The target was a FAS1-like dehydratase domain-containing protein from Actinomycetota.

Target sequence: MALSAEFLGRTYRADAAHIVSADEVRAFLHAIGEPSGDIAPPTFAIKLALAESESVMKSPELGLDWSRVVHGDQRFEYHRPIRVGDALDCETVIDAIKSVAGNDIITTRCDLTTNSELIVRSWAVLFFRGPEK

Starting antibody, VH and VL, with residues numbered sequentially along each chain: VH: DVQLQESGPSLVKPSQTLSLTCSVTGDSIERKKWSWIRKFPGNRLEYMGYVRYGGYAFYNPSLKSRISITRDTSKNQYYLDLNSVTTEDTATYYCANDPLYYWGQGTLVTVSA VL: DIVLTQSPATLSVTPGNSVSLSCRASQSVYGNLHWYQQKSHESPRLLIKYASTLMSGIPSRFSGSGSGTDFTLSINSVETEDFGMYFCQQDKERPYTFGGGTKLEIK

The two are predicted to dock like this:
Amino acid sequence: MALSAEFLGRTYRADAAHIVSADEVRAFLHAIGEPSGDIAPPTFAIKLALAESESVMKSPELGLDWSRVVHGDQRFEYHRPIRVGDALDCETVIDAIKSVAGNDIITTRCDLTTNSELIVRSWAVLFFRGPEK
Amino acid sequence: DVQLQESGPSLVKPSQTLSLTCSVTGDSIERKKWSWIRKFPGNRLEYMGYVRYGGYAFYNPSLKSRISITRDTSKNQYYLDLNSVTTEDTATYYCANDPLYYWGQGTLVTVSA
Amino acid sequence: DIVLTQSPATLSVTPGNSVSLSCRASQSVYGNLHWYQQKSHESPRLLIKYASTLMSGIPSRFSGSGSGTDFTLSINSVETEDFGMYFCQQDKERPYTFGGGTKLEIK
Repeated sequence: MALSAEFLGRTYRADAAHIVSADEVRAFLHAIGEPSGDIAPPTFAIKLALAESESVMKSPELGLDWSRVVHGDQRFEYHRPIRVGDALDCETVIDAIKSVAGNDIITTRCDLTTNSELIVRSWAVLFFRGPEK
Repeated sequence: DVQLQESGPSLVKPSQTLSLTCSVTGDSIERKKWSWIRKFPGNRLEYMGYVRYGGYAFYNPSLKSRISITRDTSKNQYYLDLNSVTTEDTATYYCANDPLYYWGQGTLVTVSA
Repeated sequence: DIVLTQSPATLSVTPGNSVSLSCRASQSVYGNLHWYQQKSHESPRLLIKYASTLMSGIPSRFSGSGSGTDFTLSINSVETEDFGMYFCQQDKERPYTFGGGTKLEIK
């Protein structure tokens, strides 16, 4: 089942800002065994970007079967640390679509910004296996 | 269900400030973006701008020196102020969320002497 | 600013016939093109988001297609309730812009 090429380049904008709370940063730091603080580590940024982009890609109009997903490569640009109190706007772009033997290989780009300042740009490759043959 | 309702004067004199209120029910305005759009006679629509979390706003560059969009989360309201109006600002003004899924019913504002 | 050009400006149709409305962008908006209906004395109503996604509660006789610069709104078997103004809108780049509209009227 191939995702249509018409989706290429489409930009989805989250309708609500993600407000970085002290509680979520503290919980994340605790979970990875780091001291408490108000600066989120890079892995927090990656987790947040993935959660936002996956929410977009789960939209029914895309018709993707998430029971058949395999996560591939991931890359990011980290422009500054995320801090408690940041109000992050998220934009997700369908950056590439490739269909191979009934499987869809999709690259998403997620930009986390505040006041037009780019904080993090993340790319993720998602592999959606076609139905069994 | 989210509902938006514009209120304010229907007549404003040239050179004055046009001030409108949008009252939002069914959702909190705190974390989302909230827009103003206007429709001129002749059916031309213009996106004016939005306000978002923290009180930060985006303004259409064509209006930047004259427009202010603010909010009061305790009242769940946001506001449009358009300074130094002329008869060319006569339009129906709409509030809407961002993305523009929910619109108010619109209010006609006439600018005349 | 990205200019959206809608054609025709007015489209006269007998109920039961099918029509297509065009929206052309001055540069690519990819799939960031949305369609609104506005009837007399009403606010705009979102019909189709992202070029082709029909909003909940919108009749299935409405459909959208296109990407990049050329977009079409189709209405199969127009009903009397469909008459009014139709606008396209892009949100690829700020400021967001609207097309000039197509008036759908009874022939």

Every structure here was modelled, and whether a substitution helped, hurt or changed nothing was decided by computation, not by measurement.

## Trial 1: VH Y56N

The first substitution was in CDR-H2, where VH Y56 lay against the target's N115. Y56N replaced a large aromatic ring with a small polar side chain.

The variant came out ahead in the prediction and became the reference. N56 still packed against N115, so the contact survived the loss of the ring. Two polar side chains may simply suit each other better there, but the listed contacts hardly changed and don't explain the gain.

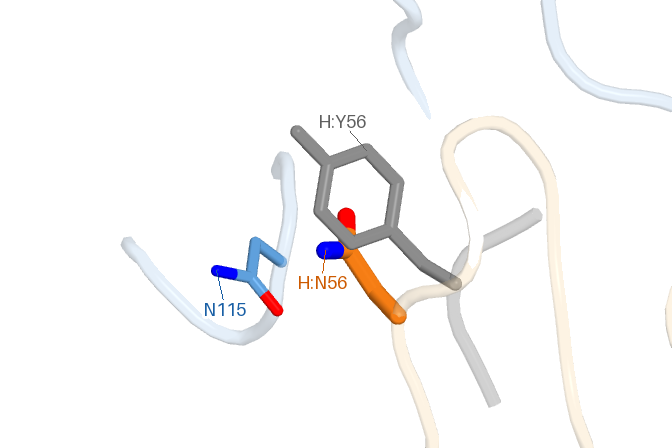
Close-up of VH Y56N beside the target's N115, with the old side chain in gray, the new one in orange and the target in blue. Only one of the repeated predictions is pictured each time, with dashes for its possible hydrogen bonds; the text counts only contacts that most of the models share.

## Trial 2: VH R52K + VL G31Q + VL N32S + VL Y96E

Four substitutions went in together. VH R52, in CDR-H2, formed a salt bridge with the target's D89 and a side-chain H-bond to the backbone of A87. In CDR-L1, VL N32 packed on T11 and H-bonded to its backbone, while VL G31 only grazed R10. VL Y96, in CDR-L3, had slight contact with R13.

Predicted affinity decreased sharply, and the reference stayed as it was. The new complex could not be placed reliably, so its contacts can't be read. R52K kept the positive charge, while N32S shortened a side chain that had been H-bonding; that shortening may have contributed, but the four effects can't be separated.

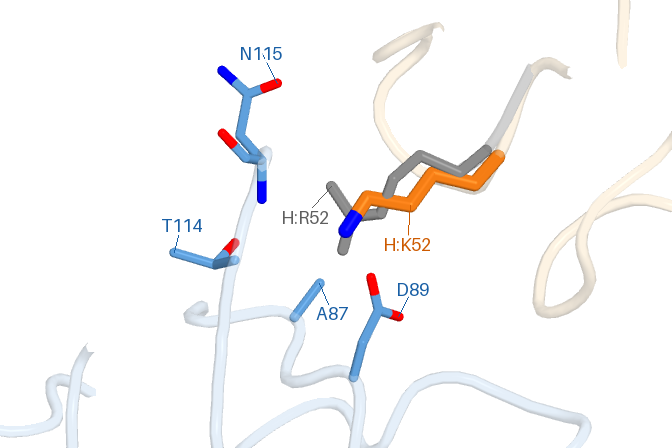
Close-up of VH R52K, laid onto the earlier design's pose, with the target's A87, D89, T114 and N115.

## Trial 3: VL Y30W + VL K92Q

Both substitutions were in VL. Y30, in CDR-L1, packed on the target's G9. K92, in CDR-L3, was busier: its side chain H-bonded to T11 and to the backbone of G9, and its own backbone H-bonded to R13.

This pair ranked far worse, so the reference was kept. No trustworthy arrangement emerged for the new side chains. Tryptophan is bulkier than tyrosine, and glutamine lacks lysine's charge; either change could have hurt, and the trial doesn't say which did.

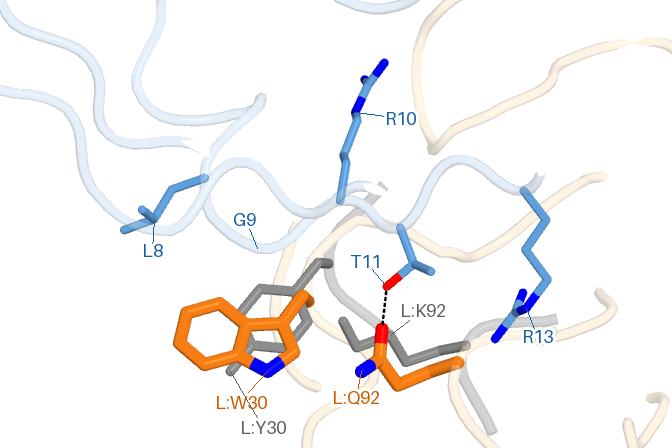
Close-up of VL Y30W and VL K92Q with the target's L8, G9, R10, T11 and R13.

## Trial 4: VH R31M + VH Y53M + VH N56D + VL K92N

VH R31, in CDR-H1, packed on the target's I19 and shared a backbone-to-backbone H-bond with A17. VH Y53 packed on I19 and A87, and VH N56 on N115. VL K92 held the same three H-bonds as before, to G9, T11 and R13.

Computed binding went down by a large margin, and the reference did not move. With no dependable model of the variant, the lost contacts can't be listed. Asparagine is shorter than lysine and uncharged, so K92N may have weakened the CDR-L3 contacts, though any of the four could be responsible.

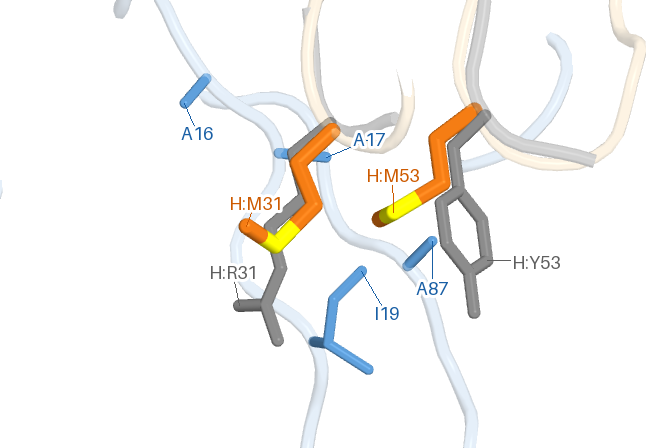
Close-up of VH R31M and VH Y53M, laid onto the earlier design's pose, with the target's A16, A17, I19 and A87.

## Trial 5: VL Y30N

Here VL Y30 was changed alone. In the reference its ring packed on the target's G9, and Y30N put a small polar side chain in its place.

The result was a far poorer predicted binder, and the reference held. N30 still touched G9, but the surroundings shifted. VL K92 lost its side-chain H-bonds to G9 and T11, even as VL S52 gained an H-bond to R10, VL D91 a salt bridge with R13, and VL R94 an H-bond to S116. Those gains evidently did not compensate in the prediction. The likely reason is the loss of the aromatic surface against G9.

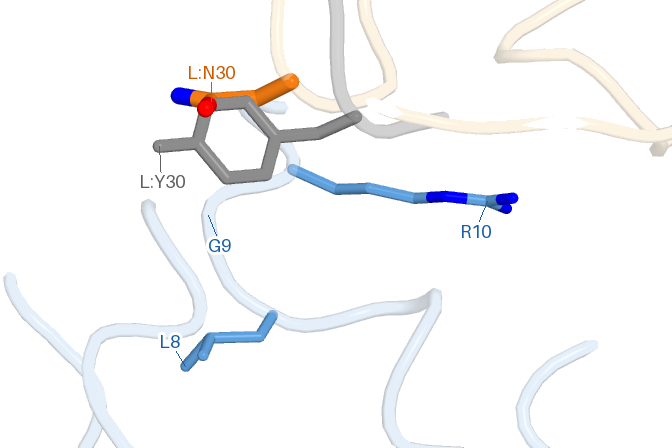
Close-up of VL Y30N with the target's L8, G9 and R10.

## Trial 6: VH K32E + VH R52P + VH Y53F + VH P99Y

All four substitutions were in VH. K32, in CDR-H1, packed on the target's D15 and A16. R52 held its salt bridge with D89 and its H-bond to the backbone of A87, and Y53 packed on I19 and A87. P99, in CDR-H3, made only slight contact with D15.

The combination was a far poorer predicted binder, and the reference was retained. Its pose was too uncertain to give contacts. Proline can't supply the positive charge that R52 offered D89, which probably cost something, but the share of each substitution is unknown.

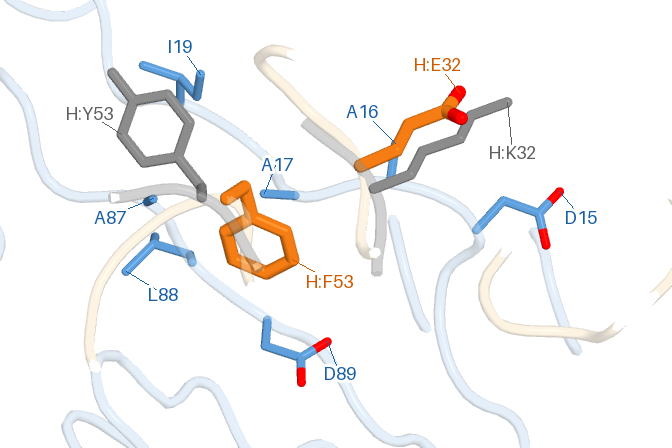
Close-up of VH K32E and VH Y53F with the target's D15, A16, A17, I19, A87, L88 and D89.

## Trial 7: VH R52N + VL Y30S + VL Y50W + VL S52Y

VH R52 again started from its contacts with D89 and A87, and VL Y30 from its packing on G9. VL Y50, in CDR-L2, packed on the target's R10 and Y12. VL S52, close by, had only marginal contact with E6.

Predicted affinity decreased greatly, leaving the reference in place. The variant's interface was not modelled with confidence. Y30S removed the ring at a position where Y30N alone had already ranked far worse, so it is a plausible contributor, though not a proven one.

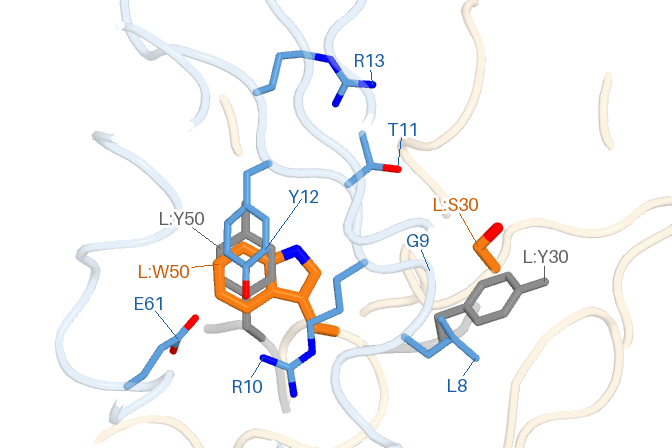
Close-up of VL Y30S and VL Y50W with the target's L8, G9, R10, T11, Y12, R13 and E61.

## Trial 8: VH K33R + VH F58H

VH K33, in CDR-H1, formed a salt bridge with the target's D89. VH F58, in CDR-H2, had no steady contact with the target.

This pair was a better predicted binder and became the new reference. R33 was modelled with a side-chain H-bond to the backbone of A14 in place of the salt bridge, and H58 gained an H-bond to N115. Elsewhere, a salt bridge between VL R94 and the target's E91 disappeared. A polar histidine beside a polar asparagine is a reasonable explanation for part of the gain, but the two substitutions were never separated.

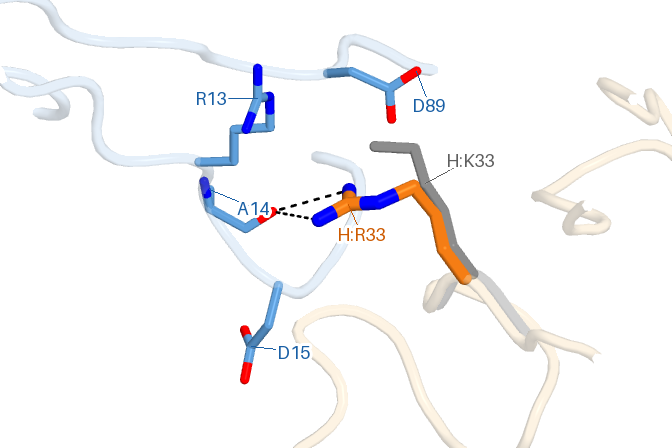
Close-up of VH K33R with the target's R13, A14, D15 and D89.

## Trial 9: VH G55D

VH G55, in CDR-H2, had no steady contact with the target. G55D gave it a negatively charged side chain.

Computed binding stayed about level, so the reference was left unchanged. D55 did not reach the target either, which fits the flat result. In this model VH R33 formed a salt bridge with D89, yet the ranking did not benefit.

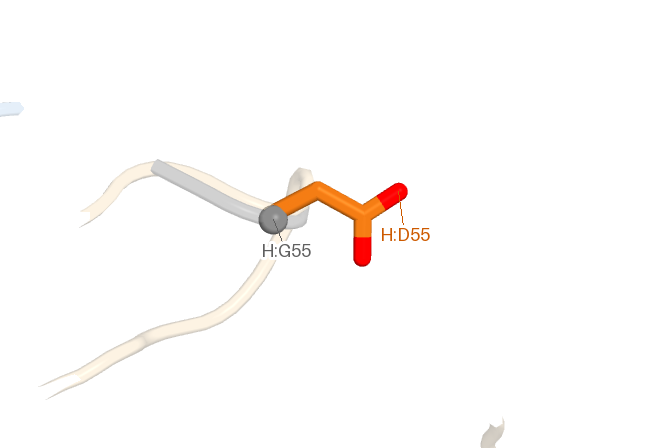
Close-up of VH G55D, where no target residue is close enough to be drawn.

## Trial 10: VH K32Y + VH N56T + VH D98R + VL Y30F

VH K32 packed on the target's D15 and A16, VH N56 on N115, and VL Y30 on G9. VH D98, in CDR-H3, had no steady target contact.

The variant fell far behind in the prediction, and the reference stood. This time the contacts were visible. Y32 kept A16 but not D15, T56 scarcely met N115, and F30 still packed on G9. R98 came close to the target's R13, and two positive charges side by side probably repel. Some contacts were gained, including a salt bridge from VH R33 to D89, while VH R52 lost its H-bond to A87. No single substitution can be blamed.

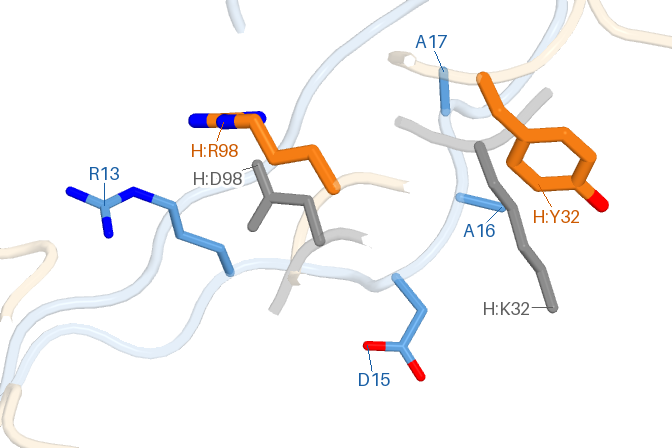
Close-up of VH K32Y and VH D98R with the target's R13, D15, A16 and A17.

## Trial 11: VH R31Y + VH H58N + VL T53W + VL Y96R

VH R31 packed on the target's I19 and paired with A17 through the backbone. VH H58 H-bonded to N115. VL T53, in CDR-L2, H-bonded to E61, and VL Y96 had slight contact with R13.

The set ranked worse, by a plain margin, not an extreme one, and the reference remained. Y31 kept both of R31's contacts. N58 lost the link to N115, W53 packed on E61 without the H-bond, and R96 sat near R13, like charge facing like charge. That repulsion may have been part of the cost.

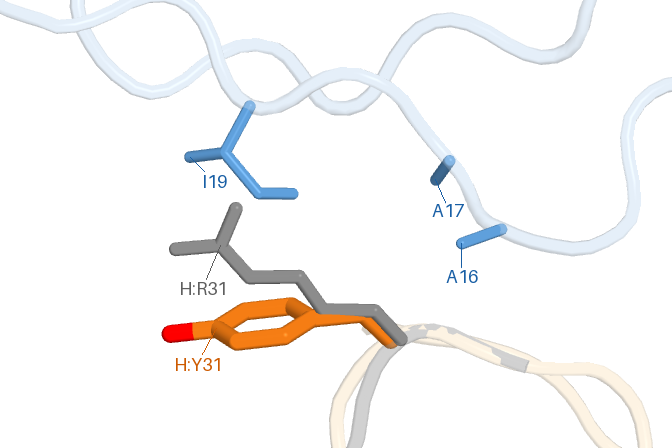
Close-up of VH R31Y with the target's A16, A17 and I19.

## Trial 12: VH K32R + VL Y50L + VL T53D + VL K92G

VH K32 packed on D15 and A16, and VL Y50 on R10 and Y12. VL T53 H-bonded to E61, and VL K92 held its H-bonds to G9, T11 and R13.

Predicted affinity dropped steeply, and the reference was not replaced. The new contacts could not be resolved. Glycine has no side chain with which to replace lysine's H-bonds, so K92G may have mattered, but three other substitutions came with it.

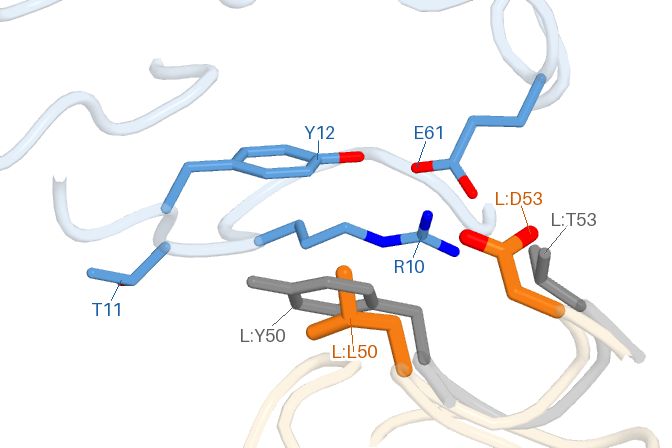
Close-up of VL Y50L and VL T53D, laid onto the earlier design's pose, with the target's R10, T11, Y12 and E61.

## Trial 13: VH Y53V + VH P99S + VL T53D + VL M55E

VH Y53 packed on the target's I19 and A87, and VH P99 had slight contact with D15. VL T53 H-bonded to E61, while VL M55, also in CDR-L2, had no steady contact.

The four together came out ahead in the prediction and became the reference. V53 packed on A17 and A87, and VL D53 formed a salt bridge with R10; that pairing of opposite charges is the likeliest help. S99 and E55 had no steady target contact. VH R33 now held a salt bridge with D89, and VL N32 reached G9 and R10, but VL K92 lost its side-chain H-bonds to G9 and T11. The credit belongs to the set.

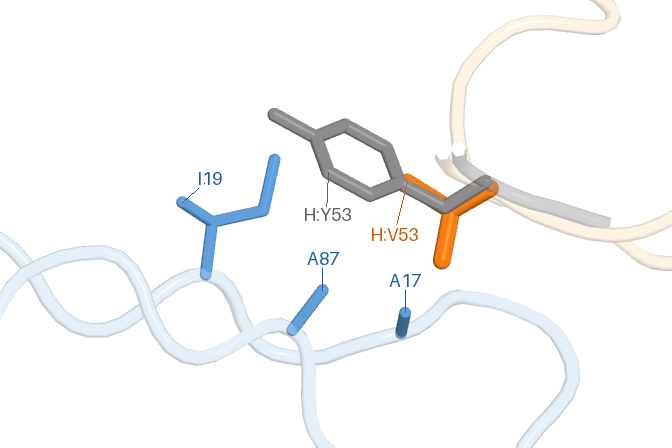
Close-up of VH Y53V with the target's A17, I19 and A87.

## Trial 14: VH R33H + VL Y50E

VH R33 now had both an H-bond to the backbone of A14 and a salt bridge with D89. VL Y50 packed on R10 and Y12 and H-bonded to the backbone of T11.

This was a far poorer predicted binder, so the reference carried on. The model offered no reliable contacts for the variant. Histidine is smaller than arginine and less dependably charged, which may have weakened the pairing with D89; Y50E may equally have been the cause.

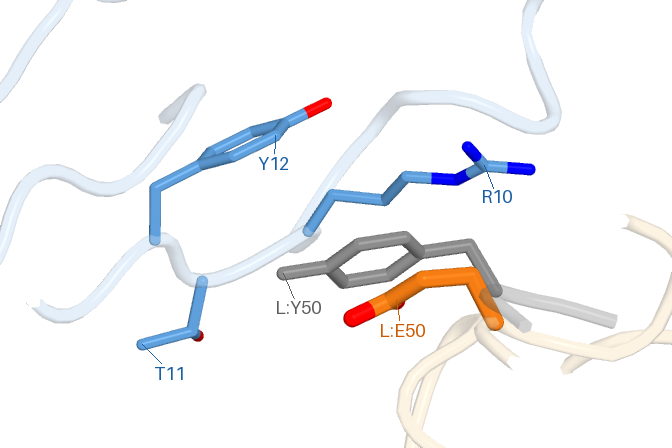
Close-up of VL Y50E with the target's R10, T11 and Y12.

## Trial 15: VH R52N

VH R52 was now tested alone. It formed a salt bridge with D89, H-bonded to the backbone of A87 and packed on N115.

The variant ranked worse, plainly but not drastically, and the reference was kept. N52 only brushed D89, N115 and S116, and VH H58 lost its contacts with N115. VH K32 gained a salt bridge with D15, which did not make up the difference. Asparagine is shorter than arginine and uncharged, so it probably could not replace the salt bridge.

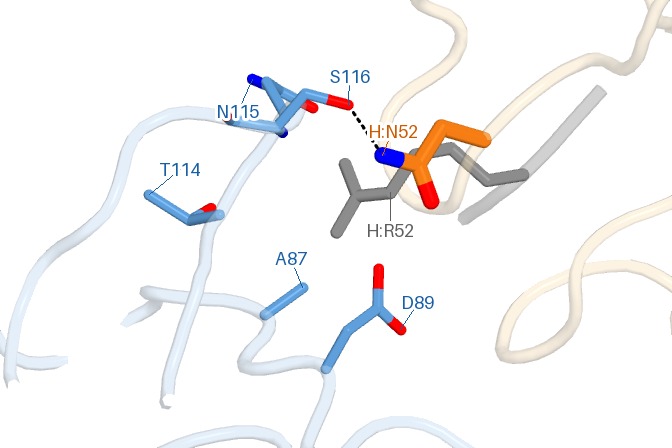
Close-up of VH R52N with the target's A87, D89, T114, N115 and S116.

## Trial 16: VL N32D

VL N32 packed on R10 and H-bonded to the backbone of G9 and T11. N32D kept the size nearly the same but added a negative charge.

Computed binding was essentially unchanged, and the reference stayed. D32 packed on R10 and T11 and H-bonded to T11, through both its side chain and its backbone. VL D53 now sat near the target's E6, where like charges may have offset any benefit.

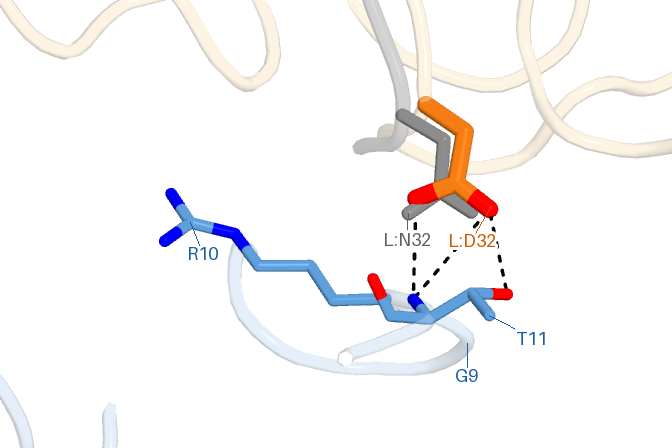
Close-up of VL N32D with the target's G9, R10 and T11.

## The final design

The best design overall was the one from trial 13, predicted to bind far better than the starting antibody. It carries VH K33R, Y53V, N56 in place of Y56, F58H and P99S, with VL T53D and M55E.

Final antibody, VH and VL: VH: DVQLQESGPSLVKPSQTLSLTCSVTGDSIERKRWSWIRKFPGNRLEYMGYVRVGGNAHYNPSLKSRISITRDTSKNQYYLDLNSVTTEDTATYYCANDSLYYWGQGTLVTVSA VL: DIVLTQSPATLSVTPGNSVSLSCRASQSVYGNLHWYQQKSHESPRLLIKYASDLESGIPSRFSGSGSGTDFTLSINSVETEDFGMYFCQQDKERPYTFGGGTKLEIK

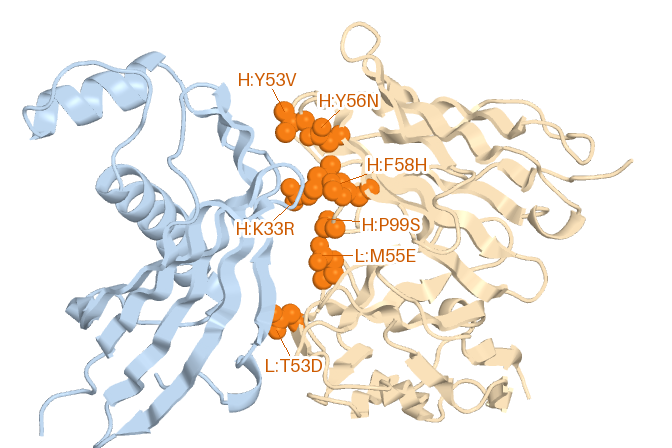
The whole final complex, with the target in pale blue, the binder in pale orange and the side chains that differ from the start as orange spheres.

## What this target wants from a binder

The predictions favor a positively charged VH facing the target's D89. At VH 52, arginine is the best supported choice: asparagine alone ranked worse, and the sets with lysine, proline or asparagine ranked far worse. Arginine at VH 33 was in a winning pair, and histidine there in a losing one.

Around N115, small or polar side chains did well. Asparagine at VH 56 won on its own, and histidine at VH 58 was part of a winning pair. At VH 53, beside A17 and A87, valine was in a winning set, while methionine and phenylalanine appeared only in losing ones.

On the VL side, tyrosine at position 30 is favored against G9. Asparagine alone was far worse there, and tryptophan, serine and phenylalanine appeared only in losing sets. Tyrosine at VL 50, beside R10 and Y12, also looks worth keeping, though its replacements were never tested alone. VL 32 accepted asparagine or aspartate about equally.

The target's R10 appears to welcome a negative charge: aspartate at VL 53 paired with it in a winning set, though the same substitution also sat in a losing one. Near R13, added positive charge is best avoided, since arginine at VH 98 and at VL 96 both came in losing sets. VL K92 is less certain. All its replacements were in losing sets, yet the best design lost its side-chain H-bonds and kept only the backbone one to R13.